The target is the Ricin B lectin domain-containing protein from Rhizopogon.

Target sequence: MSAFPSSGVYAIKFVKLGCYAAIPKGENILEGLYRTMEPVAIKWELKYVDESTDERVCTLTDIDSEDCLGVASVQSNMPVQRMSPTQEWKLKRTDEGFAIYQVANDITYAWSLSQAGEPVLISESMPLQSWAFE

Starting minibinder sequence: MSEEAARRELAALRAEFERRRALYERGELTPEDYRAILRVLKRVVRLYDRFGGRLPGVEDLLGRVLEFLRDYQRRRRAQ

Folding the sequences together gives this model.
Amino acid sequence: MSAFPSSGVYAIKFVKLGCYAAIPKGENILEGLYRTMEPVAIKWELKYVDESTDERVCTLTDIDSEDCLGVASVQSNMPVQRMSPTQEWKLKRTDEGFAIYQVANDITYAWSLSQAGEPVLISESMPLQSWAFE
Amino acid sequence: MSEEAARRELAALRAEFERRRALYERGELTPEDYRAILRVLKRVVRLYDRFGGRLPGVEDLLGRVLEFLRDYQRRRRAQ
Repeated sequence: MSAFPSSGVYAIKFVKLGCYAAIPKGENILEGLYRTMEPVAIKWELKYVDESTDERVCTLTDIDSEDCLGVASVQSNMPVQRMSPTQEWKLKRTDEGFAIYQVANDITYAWSLSQAGEPVLISESMPLQSWAFE
Repeated sequence: MSEEAARRELAALRAEFERRRALYERGELTPEDYRAILRVLKRVVRLYDRFGGRLPGVEDLLGRVLEFLRDYQRRRRAQ
């Protein structure tokens, strides 16, 4: 069981594959990328909005562009992307790290990645995938 | 990008999606076709984010692509 990360700047690793939540050159869509694929955005500033519960609420901001991570619509299979205005994400402990998610209509939509080089999508499917803040 | 250019791009994305969806319905979808649909998703989301209701048909195409992905994922789990 991992301690919640403090507010700060992190790379966000998809635990299953060891790739990172990152933005390739010329895009705004978050993808699972290895460092050797030379992403242009890979470091995210985590700031907590609410630390009073086990489901911590935060924002994730690209340190270079100051755009935040969000979704254009909260529904299954929407890609996570850099955008404005700021959106809030919830963190929940998993066995190997953290799930990152939003809730709409009592449905949990969590970051989901199938393969490196593909978009990070929000998904209502189970089980929750684990992300690590490094 | 102008609204006219966005309408042309949306039409092209719809045609590309529908061609590959037809392959899927015939059991002929390749991994390359699936990755192409993910690229369509990314571009449709860009149009949706920029134009929203000012671009007729963008929400419909987005919905169709999302529904396809849900069905694709469900069928792969069943196998």

None of these binders has been made or assayed; the structures and the effects on binding are all predictions.

## Mutant G63Q

Gly63, in helix 3 of the binder, has no steady contact with the target. Replacing it with glutamine is expected to enhance affinity over the starting design. Gln63 forms a hydrogen bond to target Gln75, and glutamine probably also supports the helix better than flexible glycine. G63Q is carried forward.

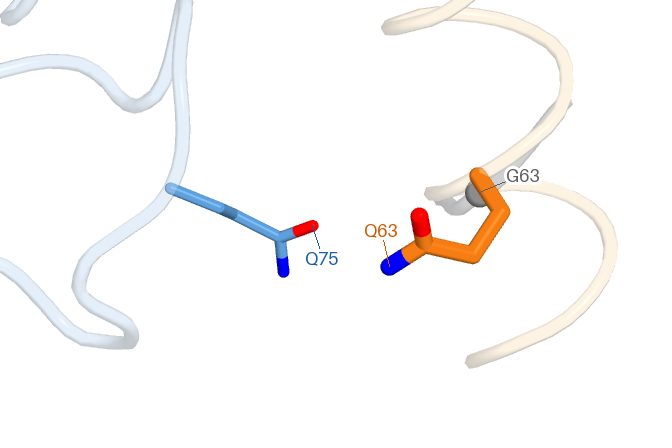
G63Q beside target Gln75, with the old side chain in gray, the new one in orange and the target in blue. Dashes in these pictures mark polar contacts in a single prediction; the text goes by what most predictions agree on, which may be fewer bonds.

## Mutant L66M

Binder Leu66 lies against target Gln75, Asn77 and Met78. Relative to the best design so far, methionine here is expected to reduce affinity greatly. The mutant has no reliably modelled binding arrangement, so its contacts are unknown. This target loop may need the compact, branched shape of leucine, which stays.

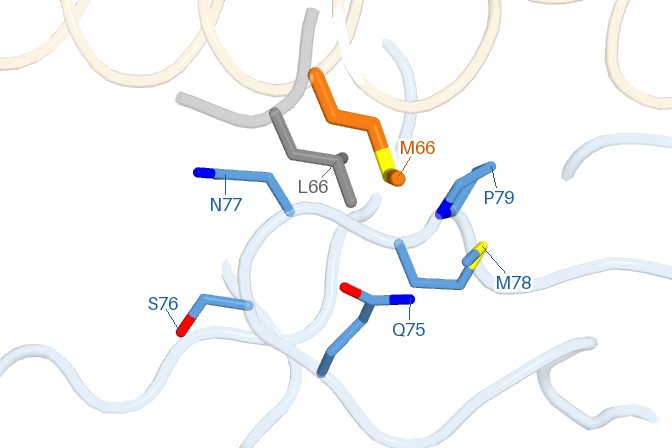
L66M with the target segment from Gln75 to Pro79.

## Mutant L62I/R77K

In helix 3, Leu62 rests on target Met78, while Arg77 has no lasting partner. The predicted effect of these conservative substitutions is strongly negative, and both are discarded. The binder cannot be placed with confidence. Isoleucine branches close to the backbone and may fit this helix poorly, but its effect cannot be separated from that of Lys77.

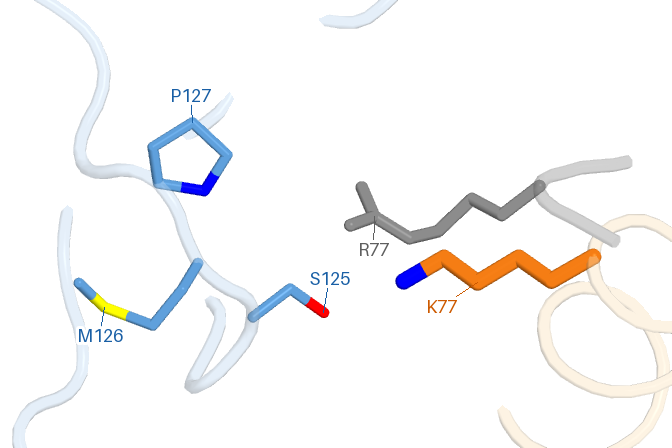
R77K with target Ser125, Met126 and Pro127.

## Mutant L41F/L69S

Leu41 in helix 2 touches target Pro79, and Leu69 in helix 3 touches target Asn77. Changing both is expected to reduce affinity sharply, so the leucines remain. Phe41 keeps its contact and adds target Leu121, while Ser69 hydrogen-bonds to Asn77. New polar contacts appear elsewhere, but binder Gln73 trades target Asn77 for Ser114, and binder Lys42 and Val45 lose some packing. The gains apparently do not compensate for the disturbed fit.

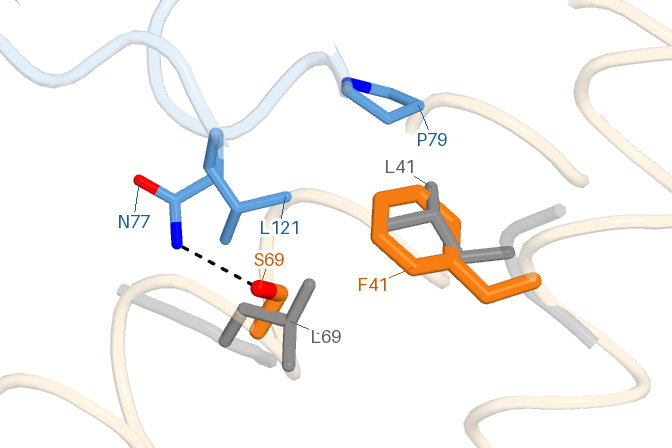
L41F/L69S with target Asn77, Pro79 and Leu121.

## Mutant R46V/R70D

Arg46 in helix 2 makes no consistent contact, and Arg70 in helix 3 only grazes target Asn77. The predicted effect of replacing them is positive, and both substitutions join G63Q in the best design so far. Contacts do not explain the gain, since Val46 and Asp70 are no more engaged than the arginines were.

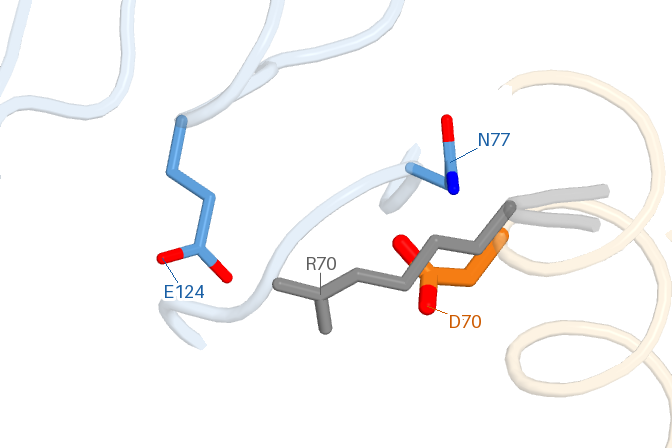
R70D with target Asn77 and Glu124.

## Mutant K42E/Y48R

Lys42 in helix 2 forms salt bridges with target Glu27 and Glu31 and lies against Ile29 and Pro119. Binder Tyr48 covers target Ala72. This mutant is expected to reduce affinity severely and is set aside. No dependable model of the complex emerges. A carboxylate facing two glutamates would probably be repelled, though losing the aromatic ring may also contribute.

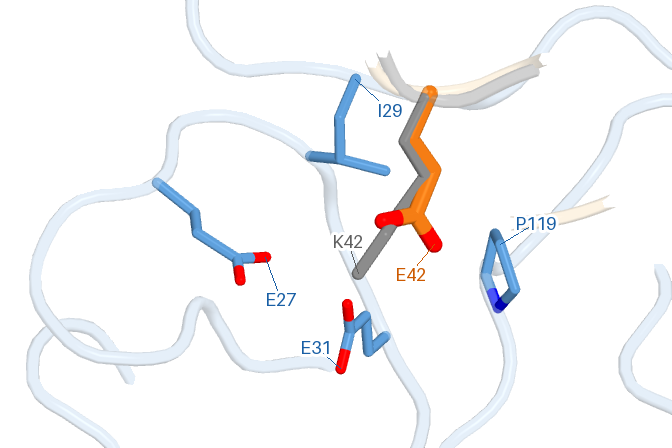
K42E, overlaid on the earlier design's pose, with target Glu27, Ile29, Glu31 and Pro119.

## Mutant L38Y/Q73S

Leu38 in helix 2 sits against target Glu118 and Pro119, and Gln73 in helix 3 hydrogen-bonds to target Asn77. The pair of substitutions has a large negative predicted effect and is dropped. Tyr38 preserves the packing and adds a hydrogen bond to Glu118, but Ser73 loses touch with the target. Serine is probably too short to stand in for glutamine.

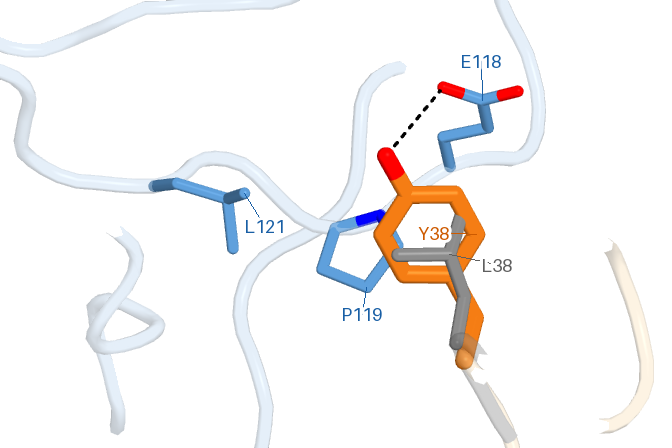
L38Y with target Glu118, Pro119 and Leu121.

## Mutant L69T/Q73H

Binder Leu69 and Gln73 both engage target Asn77, one by packing and the other by a hydrogen bond. Their replacement is expected to reduce affinity markedly, so both stay. Thr69 touches Asn77 and hydrogen-bonds to it, whereas His73 merely brushes target Asn77, Ser114 and Leu121. A bond from position 69 seems a poor exchange for the original arrangement.

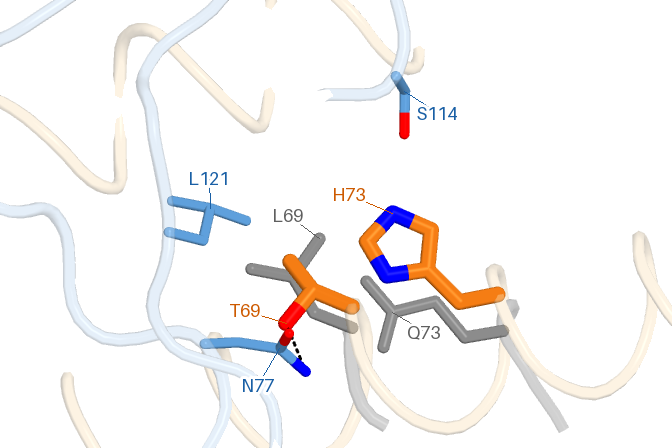
L69T/Q73H with target Asn77, Ser114 and Leu121.

## Mutant K42Y

Tyrosine replaces binder Lys42, the partner of target Glu27, Glu31, Ile29 and Pro119. The predicted effect is strongly negative, and lysine is retained. The mutant's position on the target is uncertain. A neutral ring presumably cannot imitate lysine, which offers a charged tip to the acids and a slender hydrocarbon stem to their nonpolar neighbours.

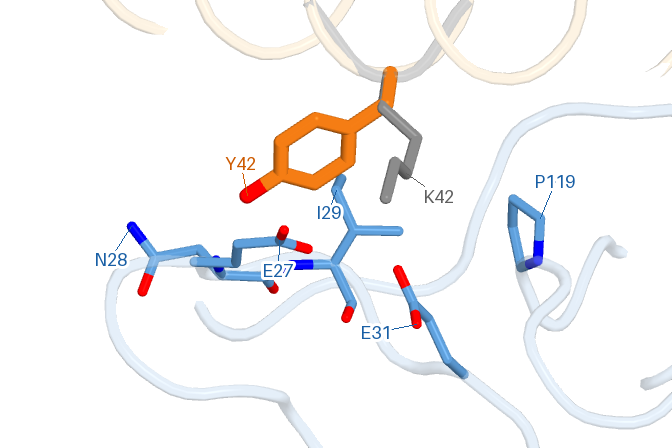
K42Y, overlaid on the earlier design's pose, with target Glu27, Asn28, Ile29, Glu31 and Pro119.

## Mutant L69Y

Binder Leu69, which leans on target Asn77, now changes alone. Tyrosine is expected to reduce affinity greatly and is not adopted. Tyr69 still meets Asn77, and binder Tyr48 gains contact with target Ser73, but the hydrogen bond from binder Gln73 to Asn77 disappears. The larger side chain may disturb this neighbour one helical turn away.

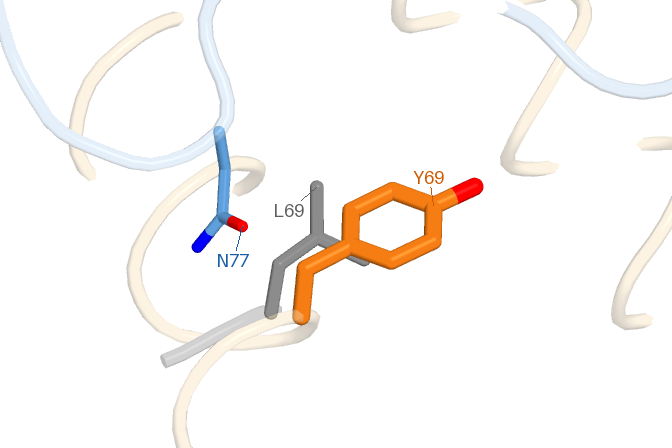
L69Y with target Asn77.

## Mutant Y48L/L62K

Binder Tyr48 and Leu62 contact target Ala72 and Met78, respectively. Here the predicted effect is negative, leaving the best design so far unchanged. Lys62 keeps the Met78 contact and hydrogen-bonds to target Gln75, but Leu48 has no steady partner and binder Val45 parts from Met78. The lost nonpolar packing may outweigh the new bond.

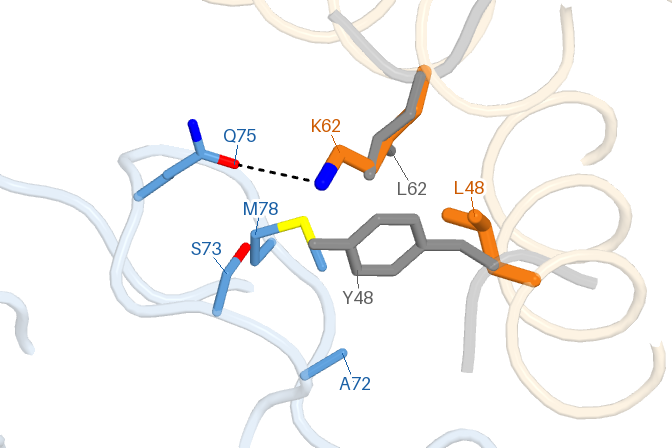
Y48L/L62K with target Ala72, Ser73, Gln75 and Met78.

## Mutant D49E/L69F

Asp49 in helix 2 hydrogen-bonds to target Gln81, and binder Leu69 adjoins target Asn77. Together the substitutions are expected to reduce affinity, and neither is kept. Glu49 preserves the bond and reaches target Met83, while Phe69 stays on Asn77. These contacts show no clear cause, although a ring at position 69 may again fit less well than leucine.

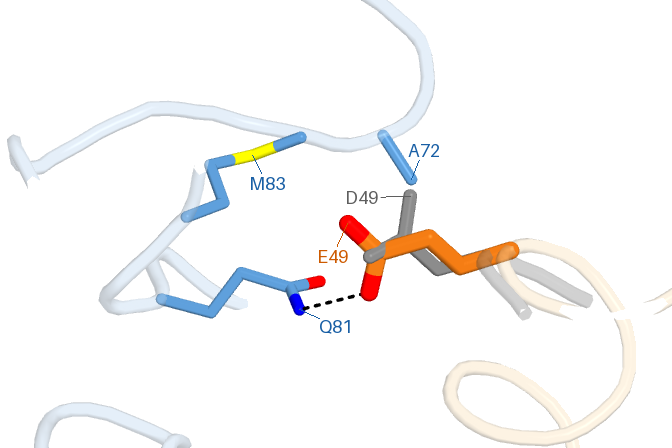
D49E with target Ala72, Gln81 and Met83.

## Mutant Y34H/L38F

In helix 2, Tyr34 skims target Glu118, and Leu38 lies on target Glu118 and Pro119. The predicted effect of this mutant is negative, so it is left behind. His34 and Phe38 have the same partners as their predecessors, and the contacts leave the loss unexplained.

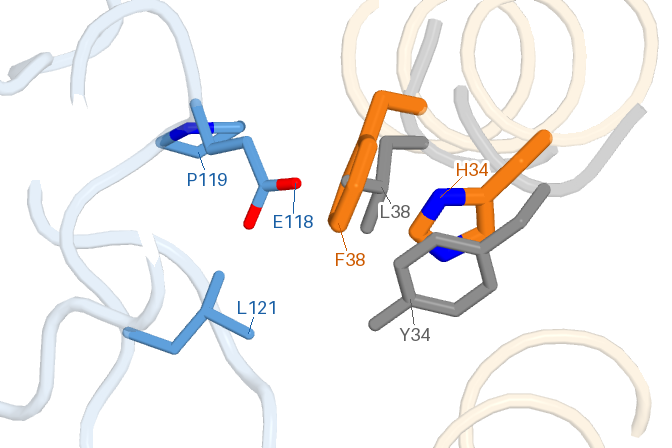
Y34H/L38F with target Glu118, Pro119 and Leu121.

## Mutant K42E/L66F

Binder Lys42 pairs with target Glu27 and Glu31, while binder Leu66 fits against target Gln75, Asn77 and Met78. The double substitution is expected to reduce affinity steeply and is rejected. The complex is too uncertain to assign contacts. Charge repulsion at position 42 and crowding at position 66 are both plausible.

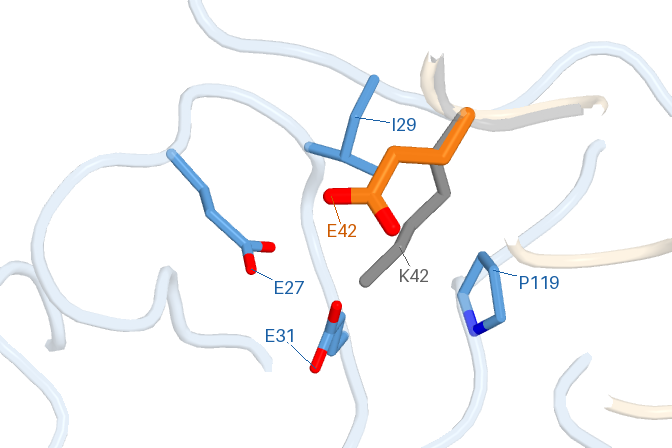
K42E, overlaid on the earlier design's pose, near target Glu27, Ile29, Glu31 and Pro119.

## Mutant V45A/D49Y

Val45 touches target Met78 and Pro79, and Asp49, a turn further along helix 2, hydrogen-bonds to target Gln81. This combination is expected to enhance affinity and becomes the best design so far. Ala45 retains the Pro79 contact, while Tyr49 lies against target Met83 and hydrogen-bonds to the backbone of target Ser84. Binder Val46 now meets target Ile29. An aromatic ring suits methionine, and the smaller alanine may let the helix settle, but neither substitution is tested alone.

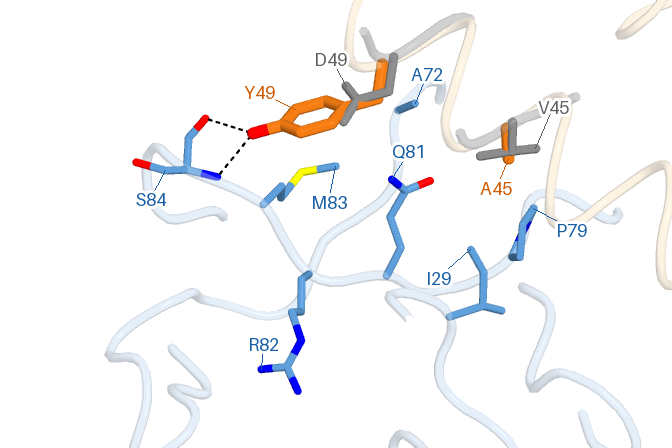
V45A/D49Y with target Ile29, Ala72, Pro79 and Gln81 to Ser84.

## Mutant V46R/R77L

In the best design so far, Val46 contacts target Ile29 and Arg77 hydrogen-bonds to target Ser125. Substituting both has a negative predicted effect, and the mutant is discarded. Arg46 only brushes target Asn28, and Leu77 makes no steady contact. Losing the hydrophobic pairing of valine with isoleucine is a likely cost, though two contacts vanish together.

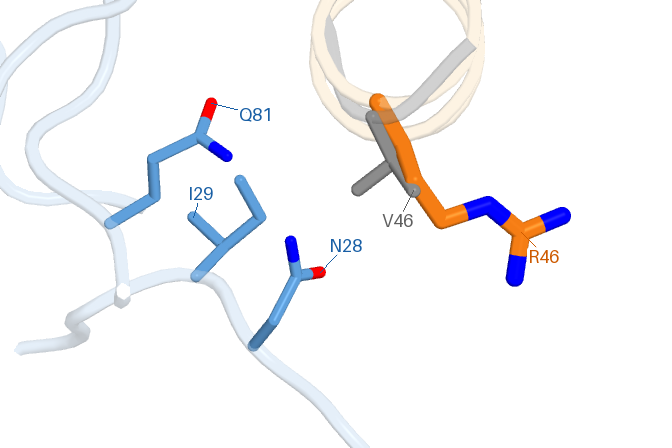
V46R with target Asn28, Ile29 and Gln81.

## Mutant R77V

Binder Arg77, the partner of target Ser125, is replaced on its own. The predicted effect is essentially neutral, and arginine stays. Val77 has no stable contact, which suggests that the bond to Ser125 contributes little and that V46R was the more costly part of the preceding mutant.

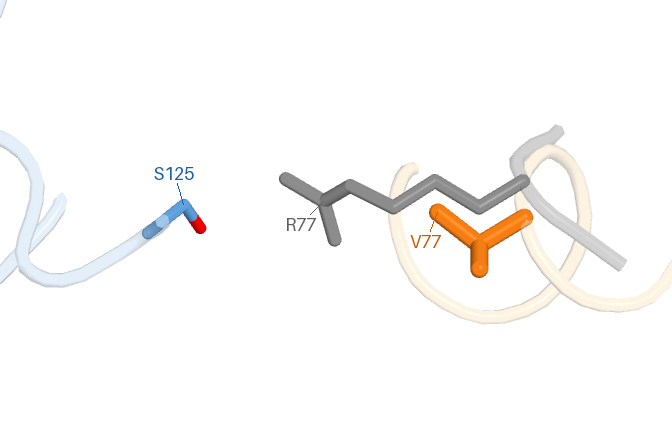
R77V with target Ser125.

## Mutant Y48F/R77E

Binder Tyr48 rests on target Ala72, and binder Arg77 bonds to target Ser125. These substitutions are expected to leave affinity about unchanged and are not carried forward. Phe48 still covers Ala72, so the tyrosine hydroxyl appears dispensable. Glu77 scarcely reaches Ser125, and binder Lys42 loses its salt bridge to target Glu27, suggesting that its other contacts can suffice.

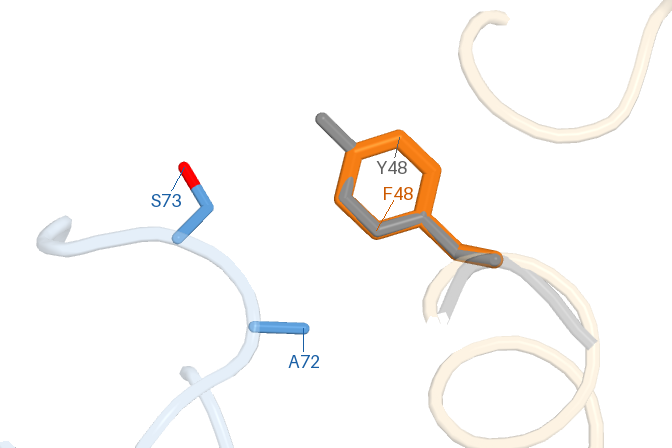
Y48F with target Ala72 and Ser73.

## What the target wants from a binder

The best design overall is V45A/R46V/D49Y/G63Q/R70D. Its interface is modelled with confidence, and its predicted affinity is far greater than that of the starting design.

Final sequence: MSEEAARRELAALRAEFERRRALYERGELTPEDYRAILRVLKRVAVLYYRFGGRLPGVEDLLQRVLEFLDDYQRRRRAQ

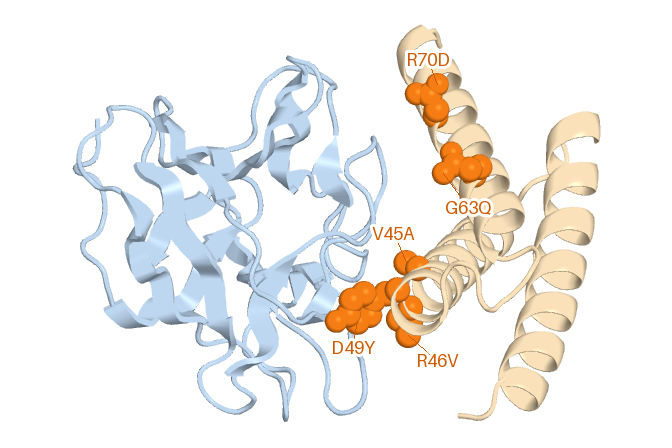
The final complex, with the target in pale blue, the binder in pale orange and side chains that differ from the start as orange spheres.

On binder helix 2, the predictions favor lysine at position 42, facing target Glu27 and Glu31. Around it they favor modest nonpolar side chains: Leu38 on target Glu118 and Pro119, Leu41 and Ala45 on target Pro79, and Val46 on target Ile29. Rings suit the positions further along, with tyrosine or phenylalanine at 48 over target Ala72, and Tyr49, in combination with Ala45, reaching target Met83 and Ser84.

On helix 3, they favor leucines at 62, 66 and 69 against the target loop from Gln75 to Met78, with glutamines at 63 and 73 hydrogen-bonding to target Gln75 and Asn77. Binder position 77 tolerates quite different side chains.

The predictions argue against removing the positive charge at binder position 42, replacing Leu66 even with methionine, or putting a ring at 69. Every mutant modelled as losing the bond between binder Gln73 and target Asn77 has much lower predicted affinity. New contacts appear most useful when they leave these central interactions intact.